Reshaping a nanobody against a LAGLIDADG homing endonuclease domain

The starting design is a nanobody that rests two of its binding loops, CDR2 and CDR3, against a bacterial LAGLIDADG homing endonuclease domain-containing protein. All structures and binding effects here are computed, not measured in a laboratory.

Target: MQGNKTLVNAPEDKVFWVHDGPKLRNLVDLRDLLQGLKESMFKFHVSEAKNDFANWINDVLGEAELAKKLRKIKSKRYTFKALNNYLVDHFGV

Starting design: EVQLVESGGGLVEAGGSLRLSCVASGLTFSTYSMAWFRQVPGQEREFVSHIGWSGGYTYYADSVKGRFTISRDNAKNAMYLQMNELKPDDTAVYYCAAIDPDVVYPSQIKENAFWGQGTQVTVSS

Numbering runs sequentially along each chain, without an antibody scheme. The binder's framework Phe47, CDR2 His50 and CDR3 Ile99, Pro106 and Ile109 surround Trp17 on a target strand. CDR2 also hydrogen-bonds to target Asp20 and Lys23, while CDR3 makes backbone bonds to target Asp13 and Trp17 and reaches helical Asp52, Trp56 and Val60.

Each trial applies its swaps to the reference, the best binder so far, and is compared with it.

Problem 1. Is the variant with histidine 50 to glutamate, glycine 55 to histidine, valine 104 to alanine and proline 106 to valine a stronger binder?

Solution. No, it is predicted to be weaker. Binder His50 and Pro106 flank target Trp17, Val104 touches target Phe16, and Gly55 only grazes target Asp20. The variant has no reliable placement, and no single swap can be blamed.

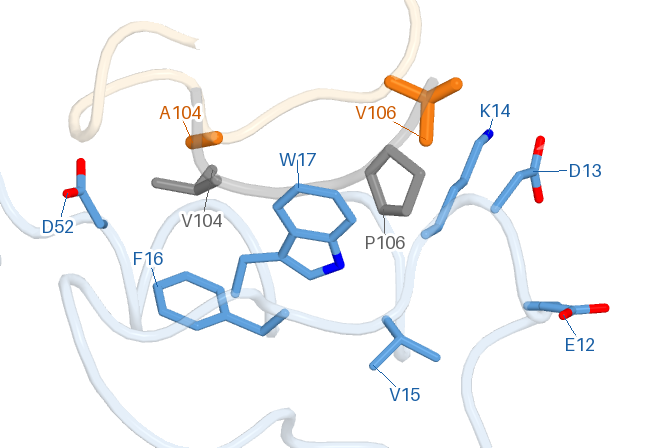
Valine 104 to alanine and proline 106 to valine, overlaid on the reference pose near target Asp13, Phe16 and Trp17, with old side chains gray, new ones orange and target residues blue. In every panel, a dashed line is a polar contact in that particular model; the description keeps to bonds found in a majority of the models.

Problem 2. How does tryptophan 53 to valine look for binding?

Solution. Promising: predicted binding improves. This CDR2 tryptophan lies against target His19 and Asp20. Valine gives up His19 but keeps the Asp20 contact and backbone hydrogen bond, so a compact nonpolar group may fit this loop more easily. The variant becomes the reference.

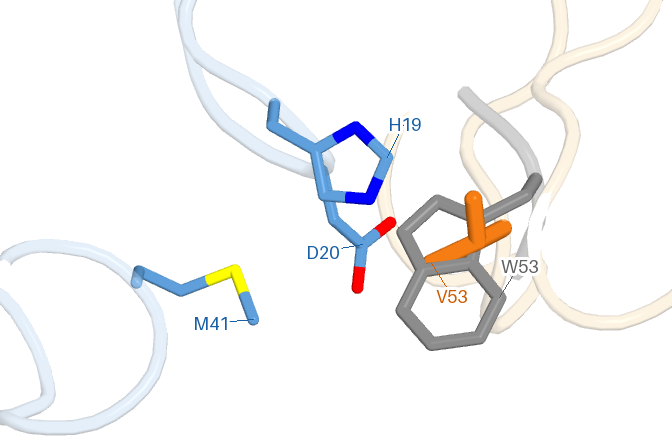
Tryptophan 53 to valine, with target His19 and Asp20.

Problem 3. Does tyrosine 57 to serine undermine what the reference does well?

Solution. No, it keeps pace in the prediction. The CDR2 tyrosine covers target Asp20, Gly21 and Pro22. Serine loses Pro22 but hydrogen-bonds to the Gly21 backbone. Elsewhere, binder Tyr59 gains a bond to the target Lys23 backbone, and binder Pro101 leaves target Phe44. Gains and losses seem to cancel, and the reference stays.

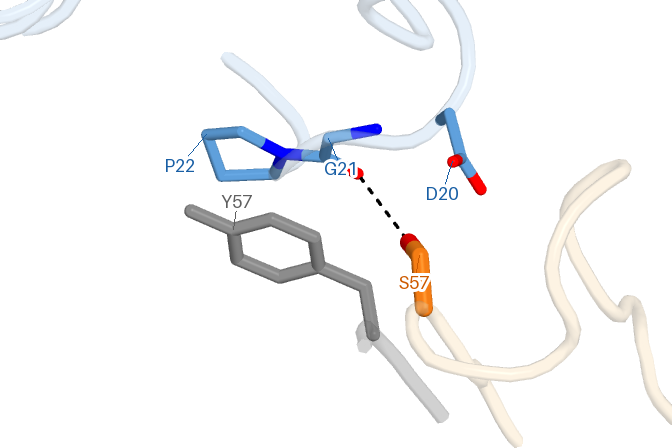
Tyrosine 57 to serine, with target Asp20, Gly21 and Pro22.

Problem 4. Does aspartate 100 to arginine make this a better binder?

Solution. No, it is computed to be about the same. Neither side chain at this CDR3 position steadily touches the target, which probably explains why reversing the charge matters so little.

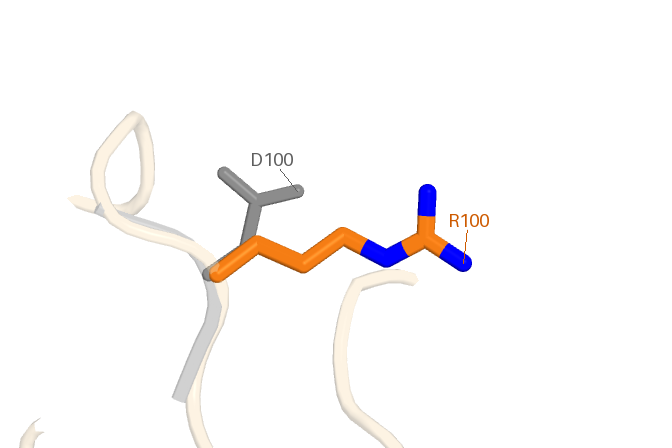
Aspartate 100 to arginine, with no target residue close enough to draw.

Problem 5. Would histidine 50 to valine, isoleucine 99 to tyrosine, proline 106 to tyrosine and serine 107 to tyrosine give a stronger or weaker candidate?

Solution. Far weaker, the prediction suggests. The first three positions border target Trp17, and Ser107 bonds to target Asp13. The added rings may crowd CDR3, but the variant's position is too uncertain to tell.

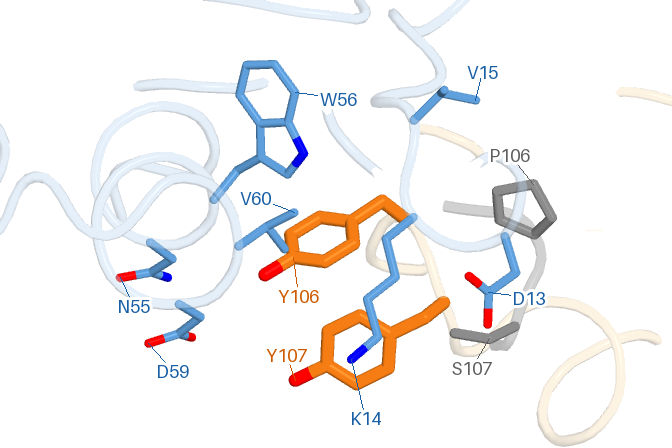
Proline 106 and serine 107 to tyrosine, overlaid on the reference pose near target Asp13, Lys14 and Trp56.

Problem 6. May I ask whether valine 53 to serine is bad news for binding?

Solution. Yes, very bad news in the model, which finds no dependable pose. Serine could in principle keep valine's backbone bond to target Asp20. Since tryptophan also works here, the missing ingredient is probably nonpolar surface.

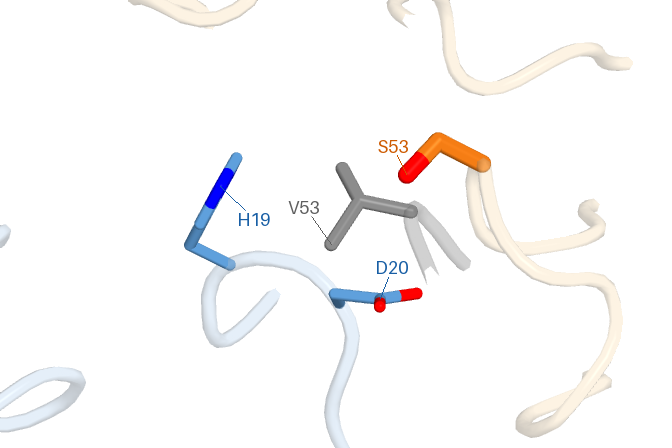
Valine 53 to serine, with target His19 and Asp20.

Problem 7. Is the serine 107 to arginine variant a stronger binder?

Solution. No, it is predicted to be much weaker, with no settled placement. Binder Ser107 holds the backbone of target Asp13 through both its own backbone and its hydroxyl. Arginine's charge complements aspartate, but its length may spoil this close approach.

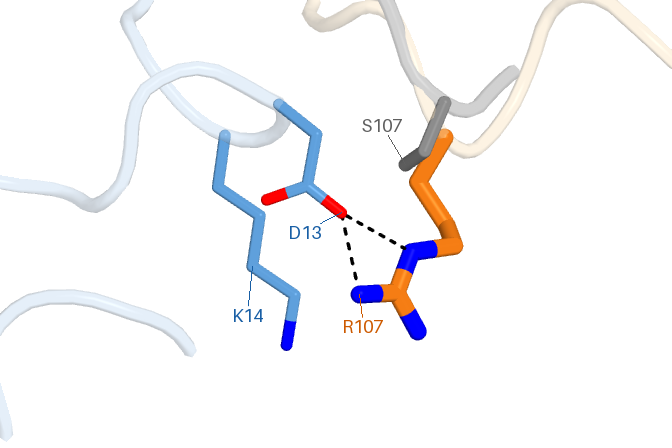
Serine 107 to arginine, with target Asp13 and Lys14.

Problem 8. How do valine 53 to arginine, proline 101 to serine, aspartate 102 to glutamate and glutamine 108 to leucine look together?

Solution. Poor; computed binding deteriorates. In the reference, Val53 meets target Asp20, Pro101 touches target Phe44, Asp102 forms a salt bridge with target Lys50, and Gln108 has no lasting contact. The variant docks uncertainly, so the cause stays open.

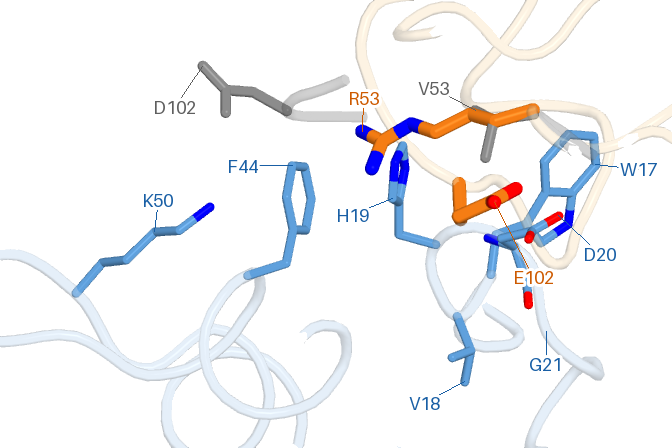
Valine 53 to arginine and aspartate 102 to glutamate, overlaid on the reference pose near target Asp20, Phe44 and Lys50.

Problem 9. Does tyrosine 57 to valine undermine the reference's hold on the target?

Solution. Yes, it is predicted to, and the pose becomes doubtful. Tyrosine spreads across target Asp20, Gly21 and Pro22, while serine compensates with a hydrogen bond. Valine may suffer because it offers neither a broad ring nor a hydroxyl.

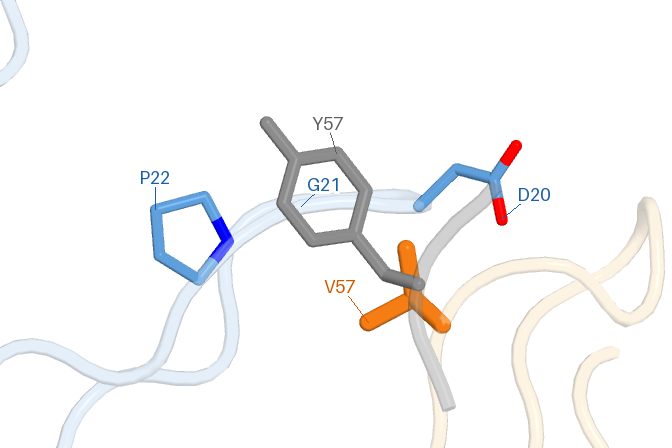
Tyrosine 57 to valine, with target Asp20, Gly21 and Pro22.

Problem 10. Do glycine 52 to asparagine, proline 101 to glutamate, valine 104 to arginine and serine 107 to glutamate make a better binder?

Solution. No, a far worse one in the model, without a trustworthy pose. Binder Gly52 skims target Asp20. The other swaps put charges where neutral residues meet target Phe44, Phe16 and Asp13. Buried charge or repulsion could hurt, but neither is isolated.

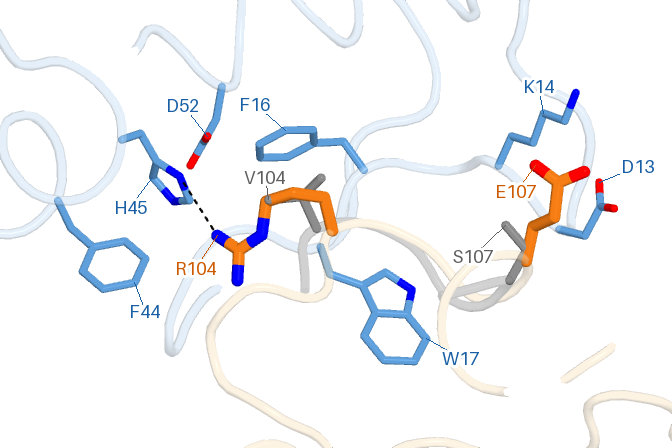
Valine 104 to arginine and serine 107 to glutamate, with target Asp13, Phe16 and Asp52.

Problem 11. Would histidine 50 to phenylalanine give a stronger or weaker candidate?

Solution. Much stronger, by prediction. Both rings lie against target Trp17, but phenylalanine is larger and nonpolar, which plausibly suits the tryptophan better. Binder Tyr59 now touches Trp17 too, while Pro101 leaves target Phe44. This becomes the reference, carrying Val53 and Phe50.

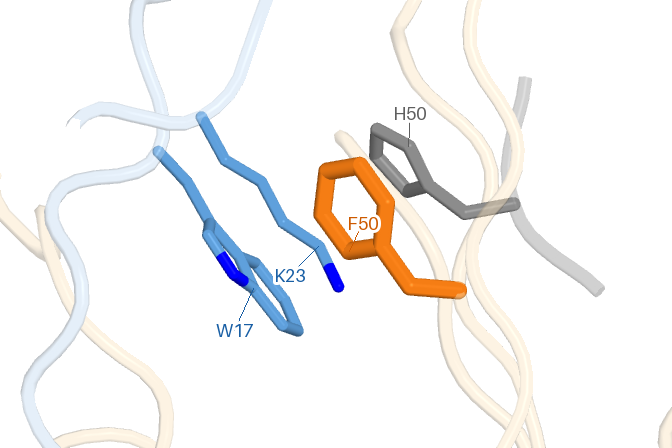
Histidine 50 to phenylalanine, with target Trp17 and Lys23.

Problem 12. Might valine 104 to phenylalanine be bad news for binding?

Solution. Yes, the computed loss is large. Binder Val104 nestles against target Phe16 and Asp52 while its backbone bonds to Trp17. The variant has no convincing pose; perhaps the ring disturbs that bond in this version of the loop.

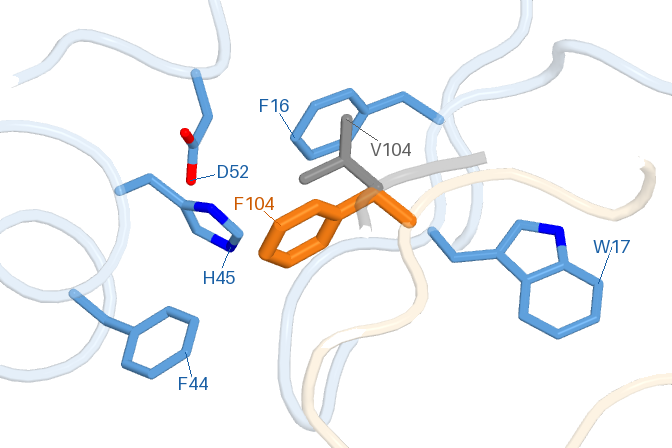
Valine 104 to phenylalanine, with target Phe16, Trp17 and Asp52.

Problem 13. Is the tyrosine 105 to tryptophan variant a stronger binder?

Solution. No, it is predicted to be far weaker. Tryptophan keeps tyrosine's contacts with target Lys14, Trp56 and Val60 and adds Asn55 and Asp59. Binder Pro106 gains target Lys14, but the Ser107 hydroxyl loses its bond to target Asp13. The larger ring may shift CDR3, so more contact need not mean better fit.

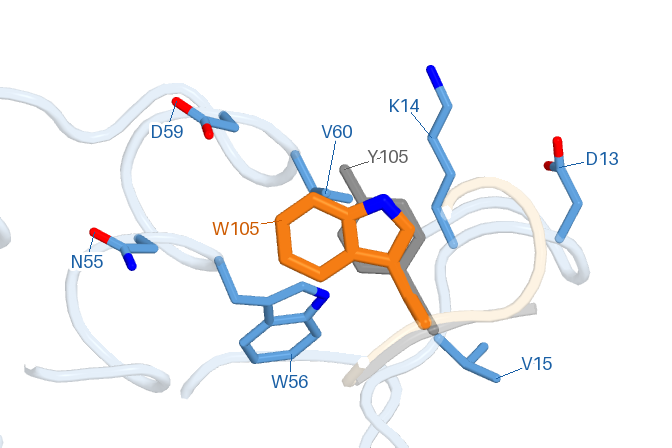
Tyrosine 105 to tryptophan, with target Lys14, Asn55, Trp56, Asp59 and Val60.

Problem 14. How does isoleucine 109 to phenylalanine look for binding?

Solution. Poor; modelled binding declines. Both side chains at this CDR3 position touch target Trp17, so the contacts do not explain the drop.

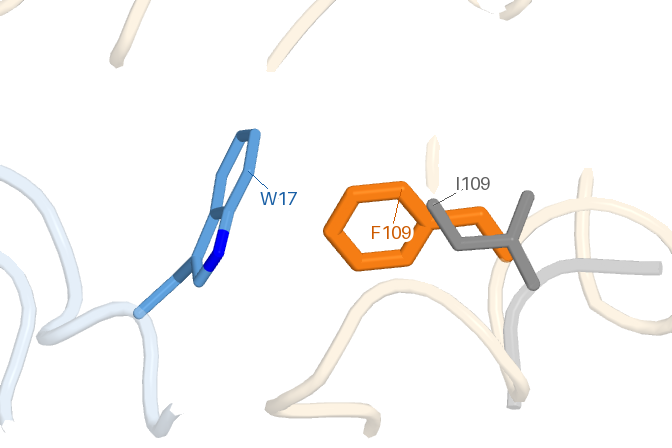
Isoleucine 109 to phenylalanine, with target Trp17.

Problem 15. Does serine 54 to glycine undermine what the reference does well?

Solution. Yes, severely, according to the prediction, and no clear pose remains. This CDR2 serine grips target Asp20 through both backbone and hydroxyl. Glycine removes the hydroxyl and adds flexibility, either of which could loosen that grip.

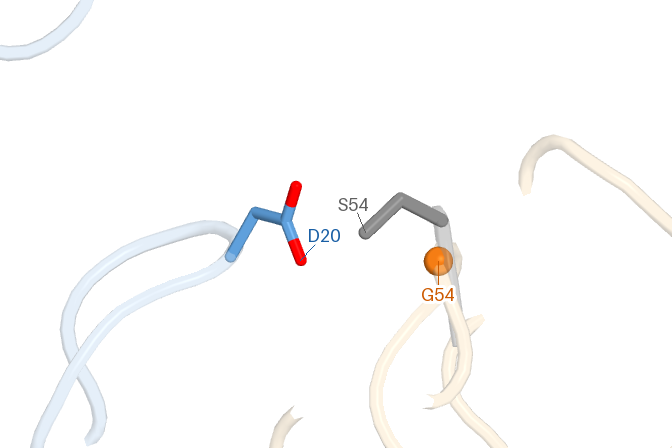
Serine 54 to glycine, with target Asp20.

Problem 16. Does aspartate 102 to glutamate make this a better binder?

Solution. No, predicted binding is about the same. Glutamate preserves the salt bridge to target Lys50 but comes near the like charge of target Asp52. Either acid seems to serve, and the reference keeps aspartate.

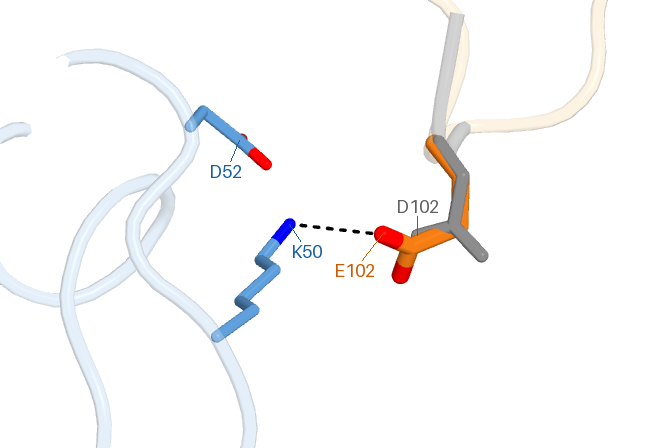
Aspartate 102 to glutamate, with target Lys50 and Asp52.

Problem 17. Would glycine 52 to tyrosine, serine 54 to tyrosine, valine 104 to leucine and serine 107 to leucine give a stronger or weaker candidate?

Solution. Far weaker, it seems from the model, which cannot place the variant reliably. Every swap adds bulk, near target Asp20, Phe16 or Asp13, and the serine hydroxyls that bond to both aspartates are gone. Their separate effects are unknown.

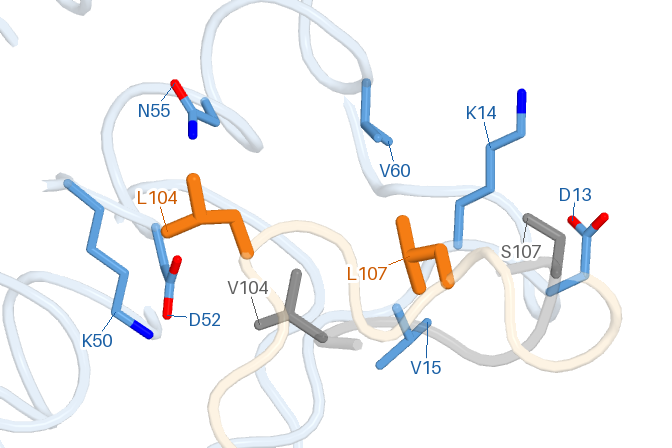
Valine 104 and serine 107 to leucine, overlaid on the reference pose near target Asp13, Lys14 and Asp52.

Problem 18. May I ask whether valine 104 to isoleucine is bad news?

Solution. Yes, predicted binding falls sharply and the pose is uncertain. Isoleucine adds just one carbon where valine meets target Phe16 and Asp52. As phenylalanine also suggests, this position seems very sensitive to shape while its surroundings stay unchanged.

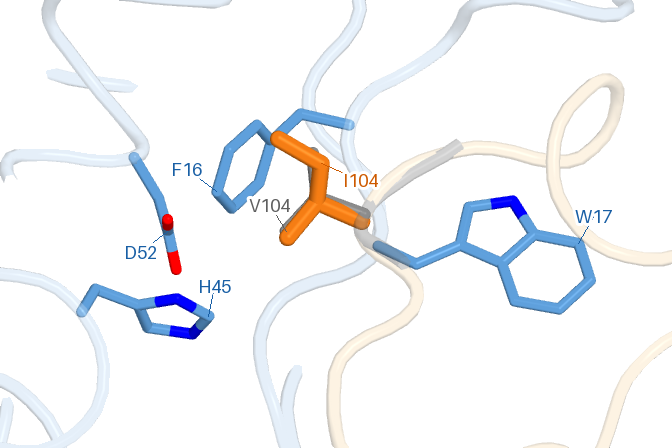
Valine 104 to isoleucine, with target Phe16, Trp17 and Asp52.

Problem 19. Is the variant with glycine 52 to serine, valine 104 to phenylalanine, tyrosine 105 to tryptophan and isoleucine 109 to phenylalanine a stronger binder?

Solution. Yes, it is predicted to be far stronger, and it becomes the reference. Where glycine only brushes target Asp20, Ser52 hydrogen-bonds to it. Binder Phe104 keeps valine's contacts and backbone bond while reaching helical Phe44 and His45 of the target. Binder Trp105 adds target Phe16 to tyrosine's contacts, and Phe109 stays on target Trp17.

Each aromatic swap lowers predicted binding alone. The rings may need one another, or the firmer hold on Asp20 may accommodate them. Ser52 is never tested alone, so the credit belongs to the combination.

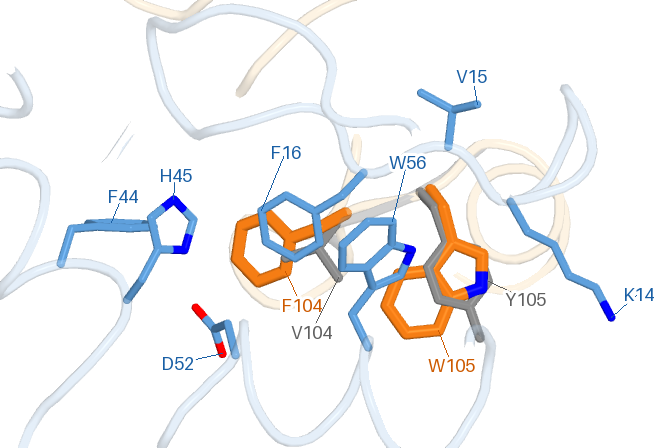
Valine 104 to phenylalanine and tyrosine 105 to tryptophan, with target Phe16, Phe44, His45 and Trp56.

This last variant is the best overall, with a confidently modelled interface and predicted binding far above the start. It carries Phe50, Ser52, Val53, Phe104, Trp105 and Phe109.

Final design: EVQLVESGGGLVEAGGSLRLSCVASGLTFSTYSMAWFRQVPGQEREFVSFISVSGGYTYYADSVKGRFTISRDNAKNAMYLQMNELKPDDTAVYYCAAIDPDVFWPSQFKENAFWGQGTQVTVSS

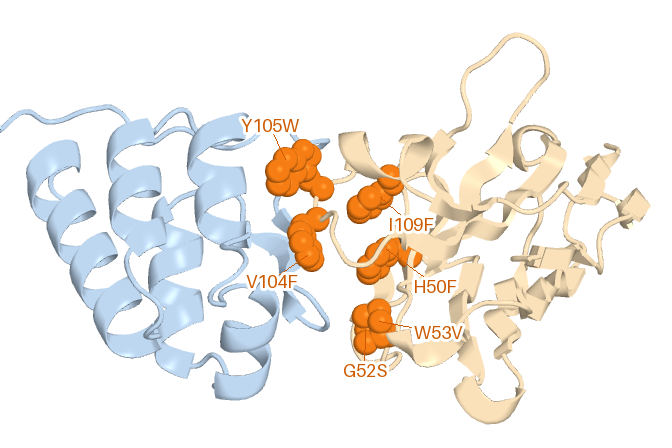
The final complex, with target pale blue, binder pale orange and side chains that differ from the start as orange spheres.

The predictions favor a nonpolar, largely aromatic enclosure for target Trp17, built from binder Phe47, Phe50, Tyr59, Pro106 and Phe109. At target Asp20, they favor small hydrogen-bonding side chains, Ser54 and probably Ser52, with compact, nonpolar Val53 between them. Binder position 57 accepts tyrosine or serine, and position 102 accepts either acid opposite target Lys50.

In CDR3, they favor keeping the backbone bonds from position 104 to target Trp17 and from small Ser107 to target Asp13. Large rings at 104, 105 and 109 are favored only as a set alongside Ser52. Avoid introducing those rings singly, and avoid serine at 53, glycine at 54, valine at 57, isoleucine at 104 and arginine at 107.